Antibody Fv designs against a YlxR domain-containing protein

The target is a YlxR domain-containing protein from Eubacteriales, possibly a single domain of it.

Target (residues unprefixed): MAEKRVPLRMCCVCRRYFPKNELFRVVKTPDGKIFLDDERGKTNGRGAYICKSEQCVAKCAKYKILNRQLGETDEEVYAELKDKI

Starting Fv (heavy chain H:, light chain L:, each numbered sequentially): VH: EVQLVESGGGLVQPGGSLRLSCAASGFTVSEYVIHWVRQAPGKGLEWVASILHEYDLISYADSVKGRFTISADTSKNTAYLQMNSLRAEDTAVYYCARSNMFGDELEDSYYEVILYWGQGTLVTVSS VL: DIQMTQSPSSLSASVGDRVTITCRASQSISNFLAWYQQKPGKAPKLLIYSASSLQSGVPSRFSGSRSGTDFTLTISSLQPEDFATYYCQQLLTIPWTFGQGTKVEIK

Co-folded model of the target and the binder:
């Protein structure tokens, strides 16, 4: 049997790896806008990934991890992550 | 220039305690993952513990859980390994190390890799 | 835990030889593997990350490759300064395990 390939990405909070589809993607587009990407996760720009867990989402907001990863990030982005878990 | 300097190693009896220090320069210790990796005499490398102080992320190898505590003091730019209940099998050179984040920004593929190492401090646990 | 089995345990080679060191993972780790060089009395030094990416400042005679769970470090033309022990490390999951090492001796 051929091994199933799993495209993994690092959660920027816990620093562990997960399949892409188990993570939120927050994207910074070339024009500098930062927002939660759609479920396809293909919006052009630099991405940061967060695992879909209450602990990681809460820690992300507590330490403003997206601000460090992508730049100044609106509080609405952090709130949206919390709403979607 | 990134540097890590370990200190605090020595001879200790089984059951004893030591605190190792890792003084960092050229970077802010709280912003990077700091590791302790040990090497028993004539043996290979074994990961012991990691800390990312900024995000309060701490991990331990099973062989040291409950006995060792990793920490950092940002005012001294120093990481520590408090070692309690030492055993003969804890005898090793202890390295302090720092990861770098490597990756391909276009692919959003990132990985944490140990890049900088101190020169090590020897801990000998013997009766 | 992911076990890394390294072979050979030691080898002797002449200056100019092509040297190959193999590391096998007990399960898939994708390309999440690094190679380190350690000289006697010194700390390890990163050579290769992500299975095949050469770290800055490392001579181009070093290369890494992957075939499934088998990883290879190659030194295309061994130099006297390459006397060392080489370690692989998996980077996928904690605990981050190392191979047991390969000692390369220069004749």
């Amino acid at each position: 049997m051929a091994e199933k390939r799993v495209p993994l990405r690092m959660c920027c909070v816990c620093r562990r790896y997960f399949p892409k589809n188990e993570l939120f993607r927050v994207v910074k587009t070339p024009d500098g806008k930062i927002f939660l990407d759609d479920e396809r996760g293909k919006t052009n720009g630099r991405g940061a990934y967060i695992c879909k867990s209450e602990q990681c989402v809460a820690k992300c907001a507590k330490y403003k991890i997206l601000n460090r990863q992508l730049g100044e990030t609106d509080e609405e982005v952090y709130a949206e992550l919390k709403d979607k878990i | 220039e990134v540097q890590l300097v370990e200190s605090g190693g020595g001879l200790v009896q089984p059951g004893g305690s030591l605190r190792l220090s890792c003084a960092a320069s050229g970077f802010t210790v709280s912003e990077y993952v700091i590791h302790w990796v040990r090497q028993a005499p004539g043996k290979g490398l074994e990961w012991v513990a990691s800390i990312l102080h900024e995000y309060d992320l701490i991990s331990y190898a099973d062989s040291v859980k409950g006995r060792f505590t990793i920490s950092a003091d940002t005012s001294k730019n120093t990481a520590y390994l408090q070692m309690n209940s030492l055993r003969a099998e804890d005898t090793a050179v202890y390295y302090c190390a720092r990861s770098n984040m490597f990756g391909d920004e276009l692919e959003d593929s990132y990985y944490e890799v140990i890049l900088y190492w101190g020169q090590g401090t020897l801990v000998t646990v013997s009766s | 835990d992911i076990q890394m089995t390294q072979s050979p345990s030691s080898l002797s080679a002449s200056v100019g030889d092509r040297v190959t060191i193999t590391c096998r993972a007990s399960q898939s780790i994708s390309n999440f593997l690094a190679w380190y060089q350690q000289k006697p009395g010194k700390a390890p030094k990163l050579l290769i990350y992500s299975a095949s990416s050469l770290q800055s400042g490392v001579p181009s005679r070093f290369s890494g490759s992957r075939s499934g769970t088998d990883f290879t470090l190659t030194i295309s033309s061994l130099q006297p300064e390459d006397f060392a022990t080489y370690y692989c490390q998996q980077l996928l999951t904690i605990p981050w395990t190392f191979g047991q090492g390969t000692k390369v001796e220069i004749k």

All structures and binding changes here are computed predictions, not measurements.

Design 1. The model suggests that H:Y55R + H:E105D + H:Y110R leaves affinity far lower than the starting Fv's. In that first incumbent, H:Tyr55 in CDR-H2 lies against helical Tyr63 and Ile65 and has a backbone hydrogen bond with Lys59. In CDR-H3, H:Glu105 forms a salt bridge with Arg46, and H:Tyr110 has a backbone hydrogen bond with Tyr17. The variant cannot be placed reliably, but adding arginines opposite an arginine-rich surface plausibly causes repulsion.

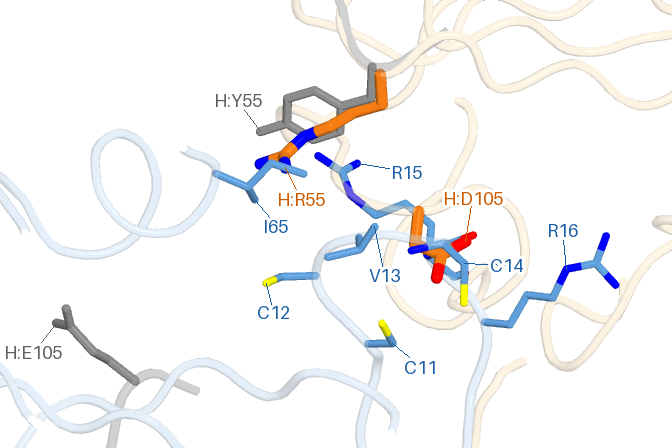
H:Y55R + H:E105D laid onto the earlier pose near target Val13, Arg15 and Ile65, with old side chains gray, new ones orange and target residues blue. The close-ups each come from a single predicted structure, whose polar contacts are dashed; the discussion ignores those that don't recur across predictions.

Design 2. Given H:Y55W + H:E112M + L:L91W, the binder is expected to bind much worse. Methionine cannot keep the salt bridge between H:Glu112 in CDR-H3 and Arg15. The tryptophans add bulk beside Tyr63 and Ile65 and at L:Leu91 in CDR-L3, which only grazes Tyr17. No dependable pose emerges to distinguish crowding from lost charge.

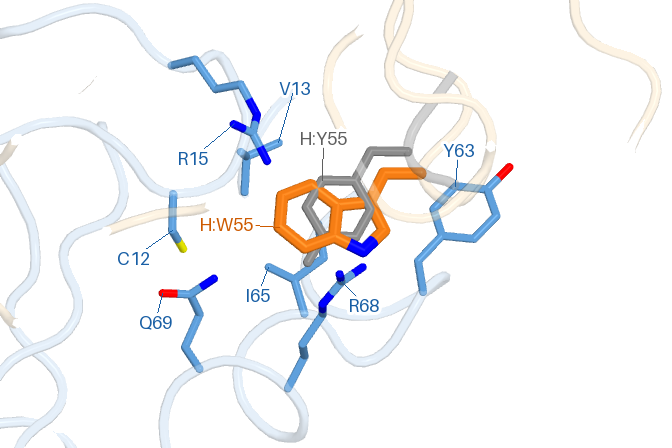
H:Y55W with target Tyr63, Ile65 and Arg68.

Design 3. The binder bearing H:M101Q + L:L92I is predicted to engage the target less tightly than the incumbent. H:Met101 in CDR-H3 rests against both Met10 and Arg15, whereas the more polar glutamine keeps only Met10. In CDR-L3, L:Leu92 sits against Tyr17, but isoleucine just brushes it and Leu8. Both replacements thin the packing, which probably explains the loss.

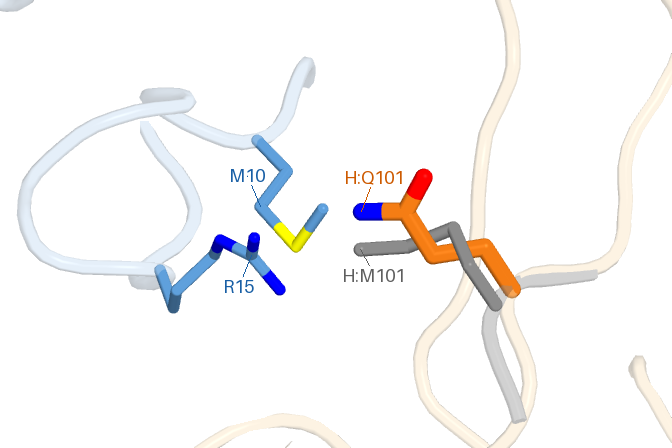
H:M101Q with target Met10 and Arg15.

Design 4. The predicted call for H:G103Y + H:Y110T + H:Y111T, all in CDR-H3, is that binding is up. H:Gly103 has no lasting contact, while tyrosine lies against Arg46, a natural partner for an aromatic ring. H:Thr110 gives up the backbone bond with Tyr17, and both threonines only skim Met10 and Tyr17. H:Val33 gains Arg15 and H:Ser109 gains Arg9, while H:Leu57 loosens from Cys14 and H:Asp108 from Gly47. The new ring is an appealing explanation but is not tested alone. All three replacements pass into the new incumbent.

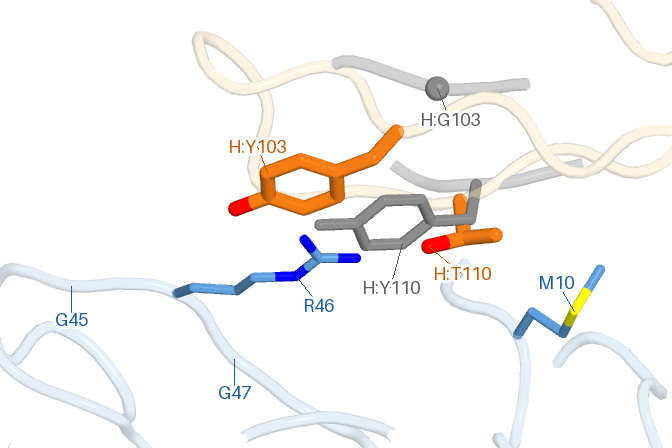
H:Y110T + H:G103Y with target Met10, Arg46 and Gly47.

Design 5. Modelled binding of the H:Y103H + L:F32I variant parallels the incumbent's. Histidine keeps a flat ring against Arg46. In CDR-L1, L:Phe32 contacts Leu8 and Tyr17, and isoleucine retains only Tyr17. H:Asp108 shifts its packing from Tyr49 to Arg46. Smaller side chains seem tolerable here, but the incumbent stays.

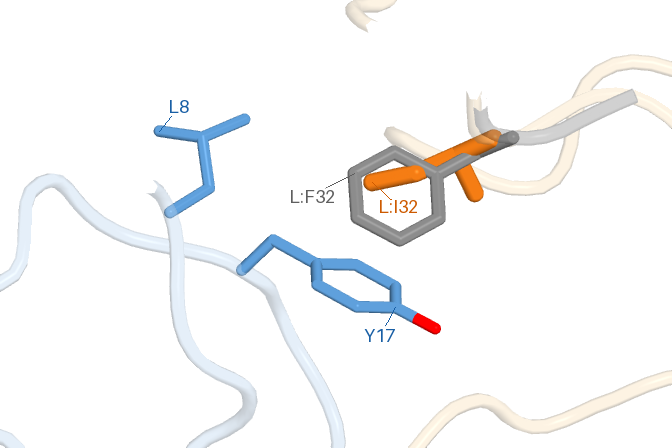
L:F32I with target Leu8 and Tyr17.

Design 6. For H:Y55F + H:Y103Q + L:S30N, we'd expect weaker binding than the incumbent's. Phenylalanine preserves the contacts of H:Tyr55 with Lys59, Tyr63 and Ile65, and L:30 in CDR-L1 stays marginal, near Leu8. The clearest difference is that H:Gln103 fails to hold Arg46, suggesting that a flexible amide substitutes poorly for the ring.

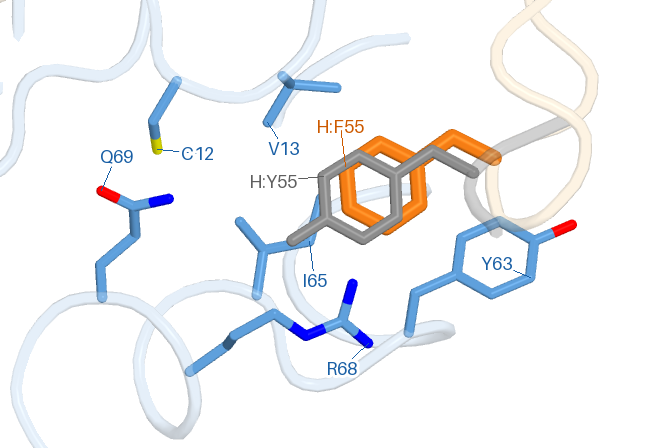
H:Y55F with target Tyr63 and Ile65.

Design 7. The model suggests that H:Y55L + H:D108Y + L:S28K lowers affinity. H:Asp108 in CDR-H3 forms a salt bridge with Arg25 and hydrogen bonds with Tyr49 and the Gly47 backbone. Tyrosine loses these, keeping only a backbone bond with Arg9. H:Leu55 preserves the helix contacts and adds Val13, while L:Lys28 in CDR-L1 loses a faint contact with Glu3. Among smaller shifts elsewhere, the missing carboxylate looks the likeliest cause.

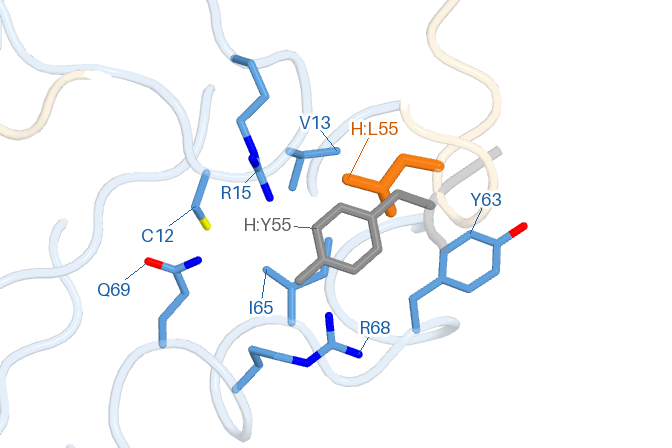
H:Y55L with target Val13, Tyr63 and Ile65.

Design 8. Given H:D108Y + H:E112D, the binder is predicted to bind far worse. The carboxylate facing Arg25 is removed again. H:Glu112, which pairs with Arg15 and has a backbone bond with Tyr17, also becomes shorter. Disturbing both acidic sites may leave CDR-H3 poorly anchored, although the pose is too uncertain to show this.

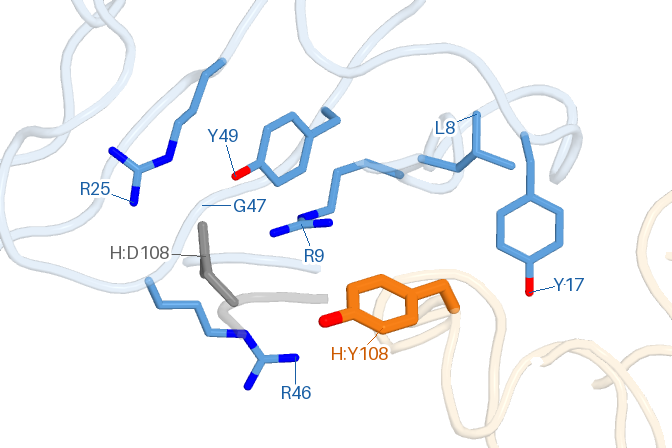
H:D108Y laid onto the earlier pose near target Arg9, Arg25 and Tyr49.

Design 9. The binder bearing H:D56M + L:F32Y is predicted to engage the target about as tightly as the incumbent. In CDR-H2, methionine merely brushes Lys59 and Tyr63, as H:Asp56 does. L:Tyr32 keeps the phenylalanine's contacts with Leu8 and Tyr17. H:Leu57 regains Cys14, but the interface otherwise changes little, and neither replacement is kept.

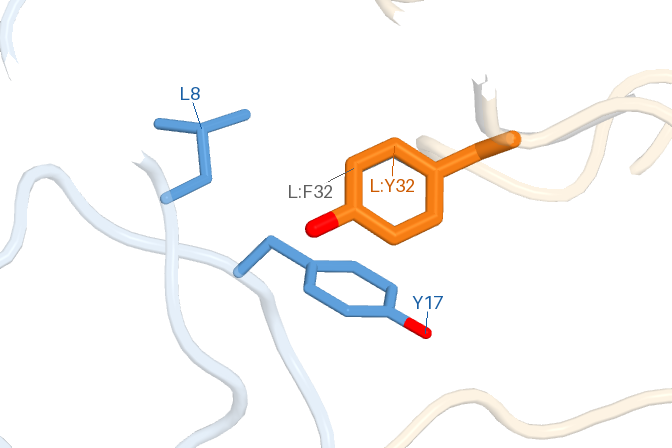
L:F32Y with target Leu8 and Tyr17.

Design 10. The predicted call for H:L57F + H:D108E + L:L92F is that binding is down. H:Phe57 in CDR-H2 presses against Val13, Cys14 and Lys59, which leucine only grazes, and L:Phe92 adds Leu8 to Tyr17. H:Glu108 keeps the aspartate's polar bonds but no longer packs against Tyr49, and H:Thr110 takes over from H:Glu112 in bonding to Tyr17. The contacts do not readily explain the decline, though the longer acid may fit less comfortably.

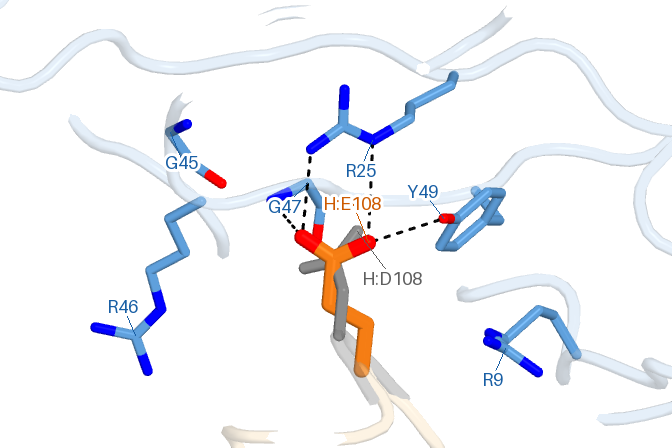
H:D108E with target Arg25, Gly47 and Tyr49.

Design 11. Modelled binding of the H:E54D + H:E107T + H:D108L variant falls far below the incumbent's. The shorter acid at H:54 in CDR-H2 still pairs with Arg68. In CDR-H3, H:Thr107 loses the glutamate's backbone bond with Arg9, and H:Leu108 keeps its own but loses Arg25, Gly47 and Tyr49. H:Glu112 also releases Tyr17. Stripping acids from this basic stretch of strands probably accounts for much of the drop.

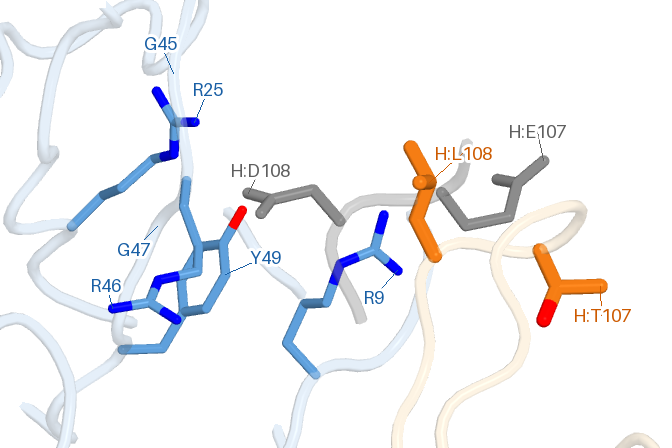
H:D108L + H:E107T with target Arg9, Arg25 and Tyr49.

Design 12. For H:Y55L + L:S28T + L:L92Y, we'd expect binding on par with the incumbent's. H:Leu55 again keeps the helix contacts and reaches Val13. L:Tyr92 adds Leu8 alongside Tyr17, and L:Thr28 makes no persistent contact. The incumbent stays, but this tolerance of H:Y55L strengthens the suspicion that H:D108Y hurts design 7.

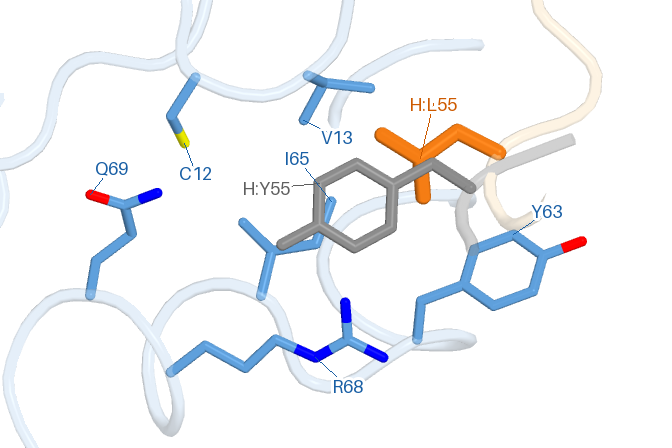
H:Y55L with target Val13, Tyr63 and Ile65.

Design 13. The model suggests that H:D56E + L:I94K raises affinity. H:Asp56 only skims Lys59 and Tyr63, whereas glutamate lies against Tyr63 and hydrogen bonds to it. Length combined with a polar tip may be what counts, since methionine makes no such contact in design 9. L:94 in CDR-L3 has no steady contact before or after, though an indirect effect remains possible. H:Leu52 and H:Met101 settle against Arg15 and H:Leu57 against Cys14, while Arg15 loses H:Val33 and its salt bridge with H:Glu112. Both replacements pass into the new incumbent.

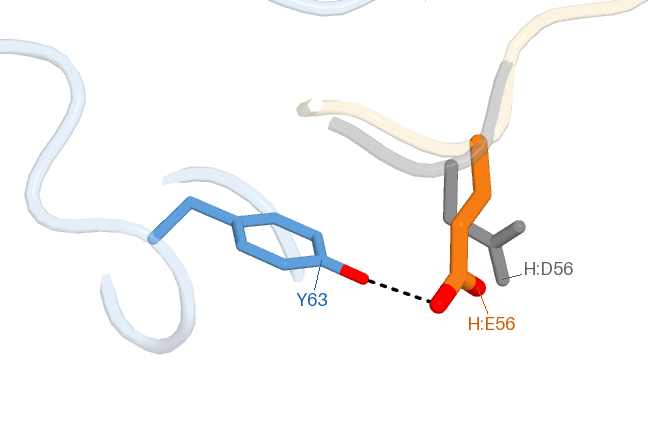
H:D56E with target Tyr63.

Design 14. Given H:Y55M + H:T111V + H:E112Y, the binder is expected to bind worse. H:Met55 keeps the helix contacts and adds Val13, and H:Val111 stays peripheral. H:Tyr112 trades the backbone bond with Tyr17 for packing against Met10 and Arg15 and hydrogen bonds with Arg15 and Gln69. H:Glu31 also pairs with Arg68. However, packing is lost between H:Leu52 and Arg15, H:Glu56 and Tyr63, and H:Met101 and Met10, so the new contacts may come at the expense of better ones.

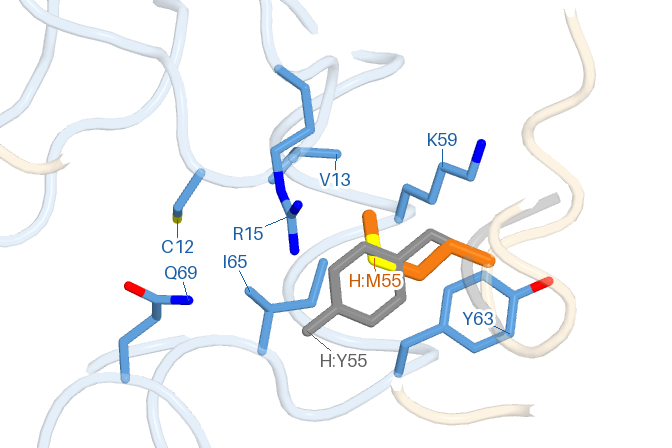
H:Y55M with target Val13, Lys59, Tyr63 and Ile65.

Design 15. The binder bearing H:T110Y + H:E112Q + L:F32Y is predicted to engage the target far less tightly than the incumbent. The restored H:Tyr110 makes only glancing contacts. H:Gln112 loses the charge and the Tyr17 bond, resting against Met10 instead, and H:Asp108 stops packing against Arg46. L:Tyr32 keeps Tyr17 and hydrogen bonds to the Leu8 backbone. Since that replacement is tolerated in design 9, suspicion falls on the CDR-H3 pair.

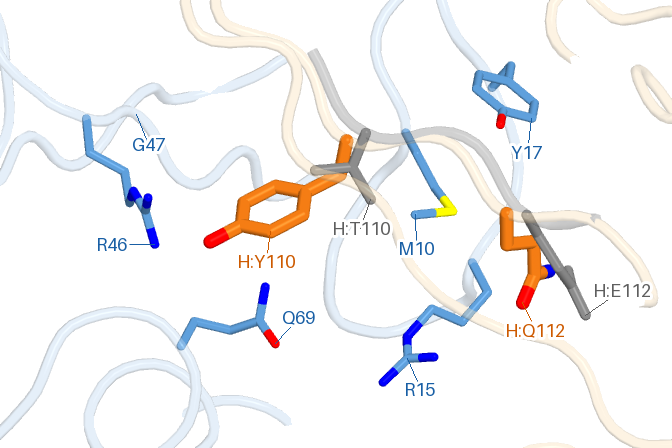
H:T110Y + H:E112Q with target Met10, Arg15, Tyr17 and Arg46.

Design 16. The predicted call for H:Y103L + H:T111G is that binding is sharply down. Leucine still touches Arg46 but offers no ring. H:Gly111 loses a faint contact with Met10 and may make the loop more flexible. Farther away, H:Tyr55 and H:Glu56 stop packing against Tyr63, H:Val33 displaces H:Leu52 at Arg15, and H:Glu31 gains Arg68. The local contacts change too little to explain the drop, which may reflect this wider shift.

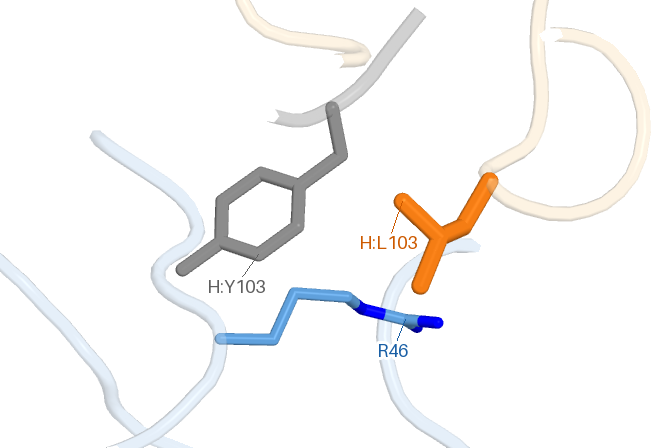
H:Y103L beside target Arg46, with the old binder laid onto the new pose.

Design 17. Modelled binding of the H:L52V + H:E107Q + H:E112L variant underperforms the incumbent's. In CDR-H2, the shorter H:Val52 hardly reaches Arg15. H:Gln107 keeps the backbone bond with Arg9, while H:Leu112 exchanges its Tyr17 bond for packing against Met10 and Arg15. H:Met101 loses Met10 and H:Asp108 loses Arg46, though H:Thr110 and H:Tyr55 pick up Met10 and Arg15 respectively. Reduced negative charge may outweigh the added packing.

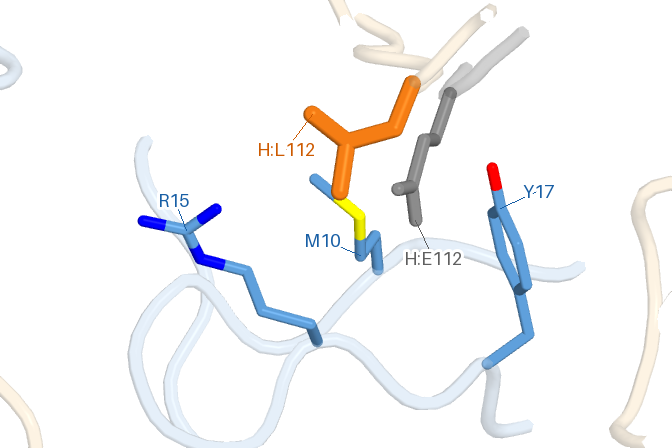
H:E112L with target Met10, Arg15 and Tyr17.

Design 18. For H:Y103A + H:D108H, we'd expect much weaker binding than the incumbent's. Alanine removes the ring beside Arg46, and histidine removes the carboxylate that ties together Arg25, Gly47 and Tyr49. The model finds no trustworthy pose, consistent with losing neighboring anchors together.

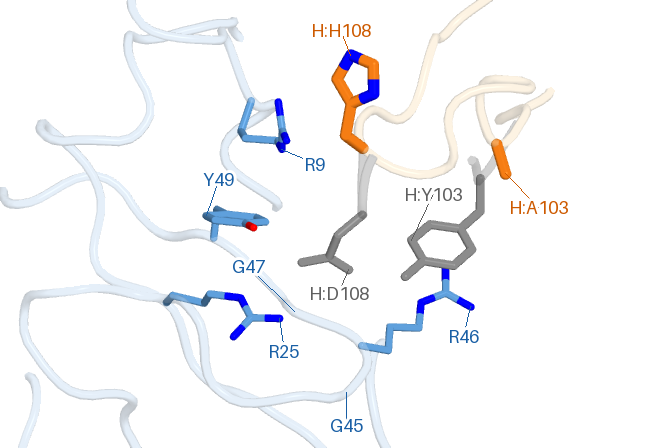
H:D108H + H:Y103A laid onto the earlier pose near target Arg25, Arg46 and Tyr49.

The best overall is design 13, carrying H:D56E + H:G103Y + H:Y110T + H:Y111T + L:I94K. It has a confidently modelled interface and is predicted to bind far better than the starting Fv.

Its sequence: VH: EVQLVESGGGLVQPGGSLRLSCAASGFTVSEYVIHWVRQAPGKGLEWVASILHEYELISYADSVKGRFTISADTSKNTAYLQMNSLRAEDTAVYYCARSNMFYDELEDSTTEVILYWGQGTLVTVSS VL: DIQMTQSPSSLSASVGDRVTITCRASQSISNFLAWYQQKPGKAPKLLIYSASSLQSGVPSRFSGSRSGTDFTLTISSLQPEDFATYYCQQLLTKPWTFGQGTKVEIK

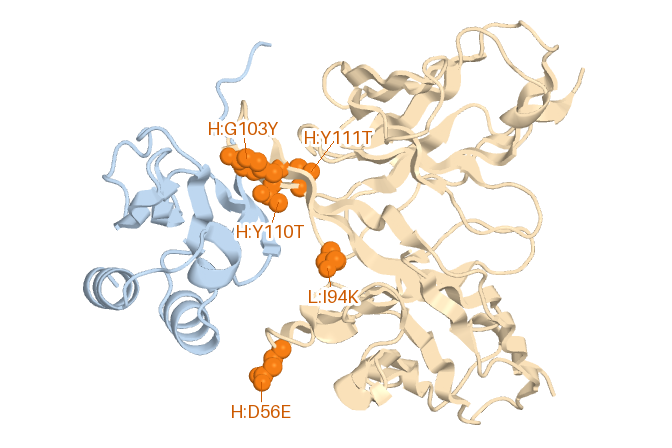
The whole final complex, with the target pale blue, the binder pale orange and side chains that differ from the start as orange spheres.

The predictions favor an acidic binder with well-placed packing against this basic target, although every design combines replacements, so individual preferences remain inferences. On the target's strands, they favor aspartate at H:108 for Arg25, Gly47 and Tyr49, backbone bonds from H:107 and H:108 to Arg9, and an aromatic ring at H:103 against Arg46. H:Met101 and H:Leu52 cover Met10 and Arg15, H:Glu112 bonds to Tyr17, and hydrophobic or aromatic side chains at L:32 and L:92 flank that tyrosine. The small threonines at H:110 and H:111 are worth keeping.

On the helical side, the predictions favor an acid at H:54 for Arg68, tyrosine or leucine at H:55 against Tyr63 and Ile65, and glutamate at H:56 to reach Tyr63, with H:Leu57 covering nearby Cys14. They argue against new arginines facing the target, losing the ring at H:103, and replacing H:Asp108 or H:Glu112, even with another acid. Extra contacts alone are a poor guide, especially when they displace existing ones.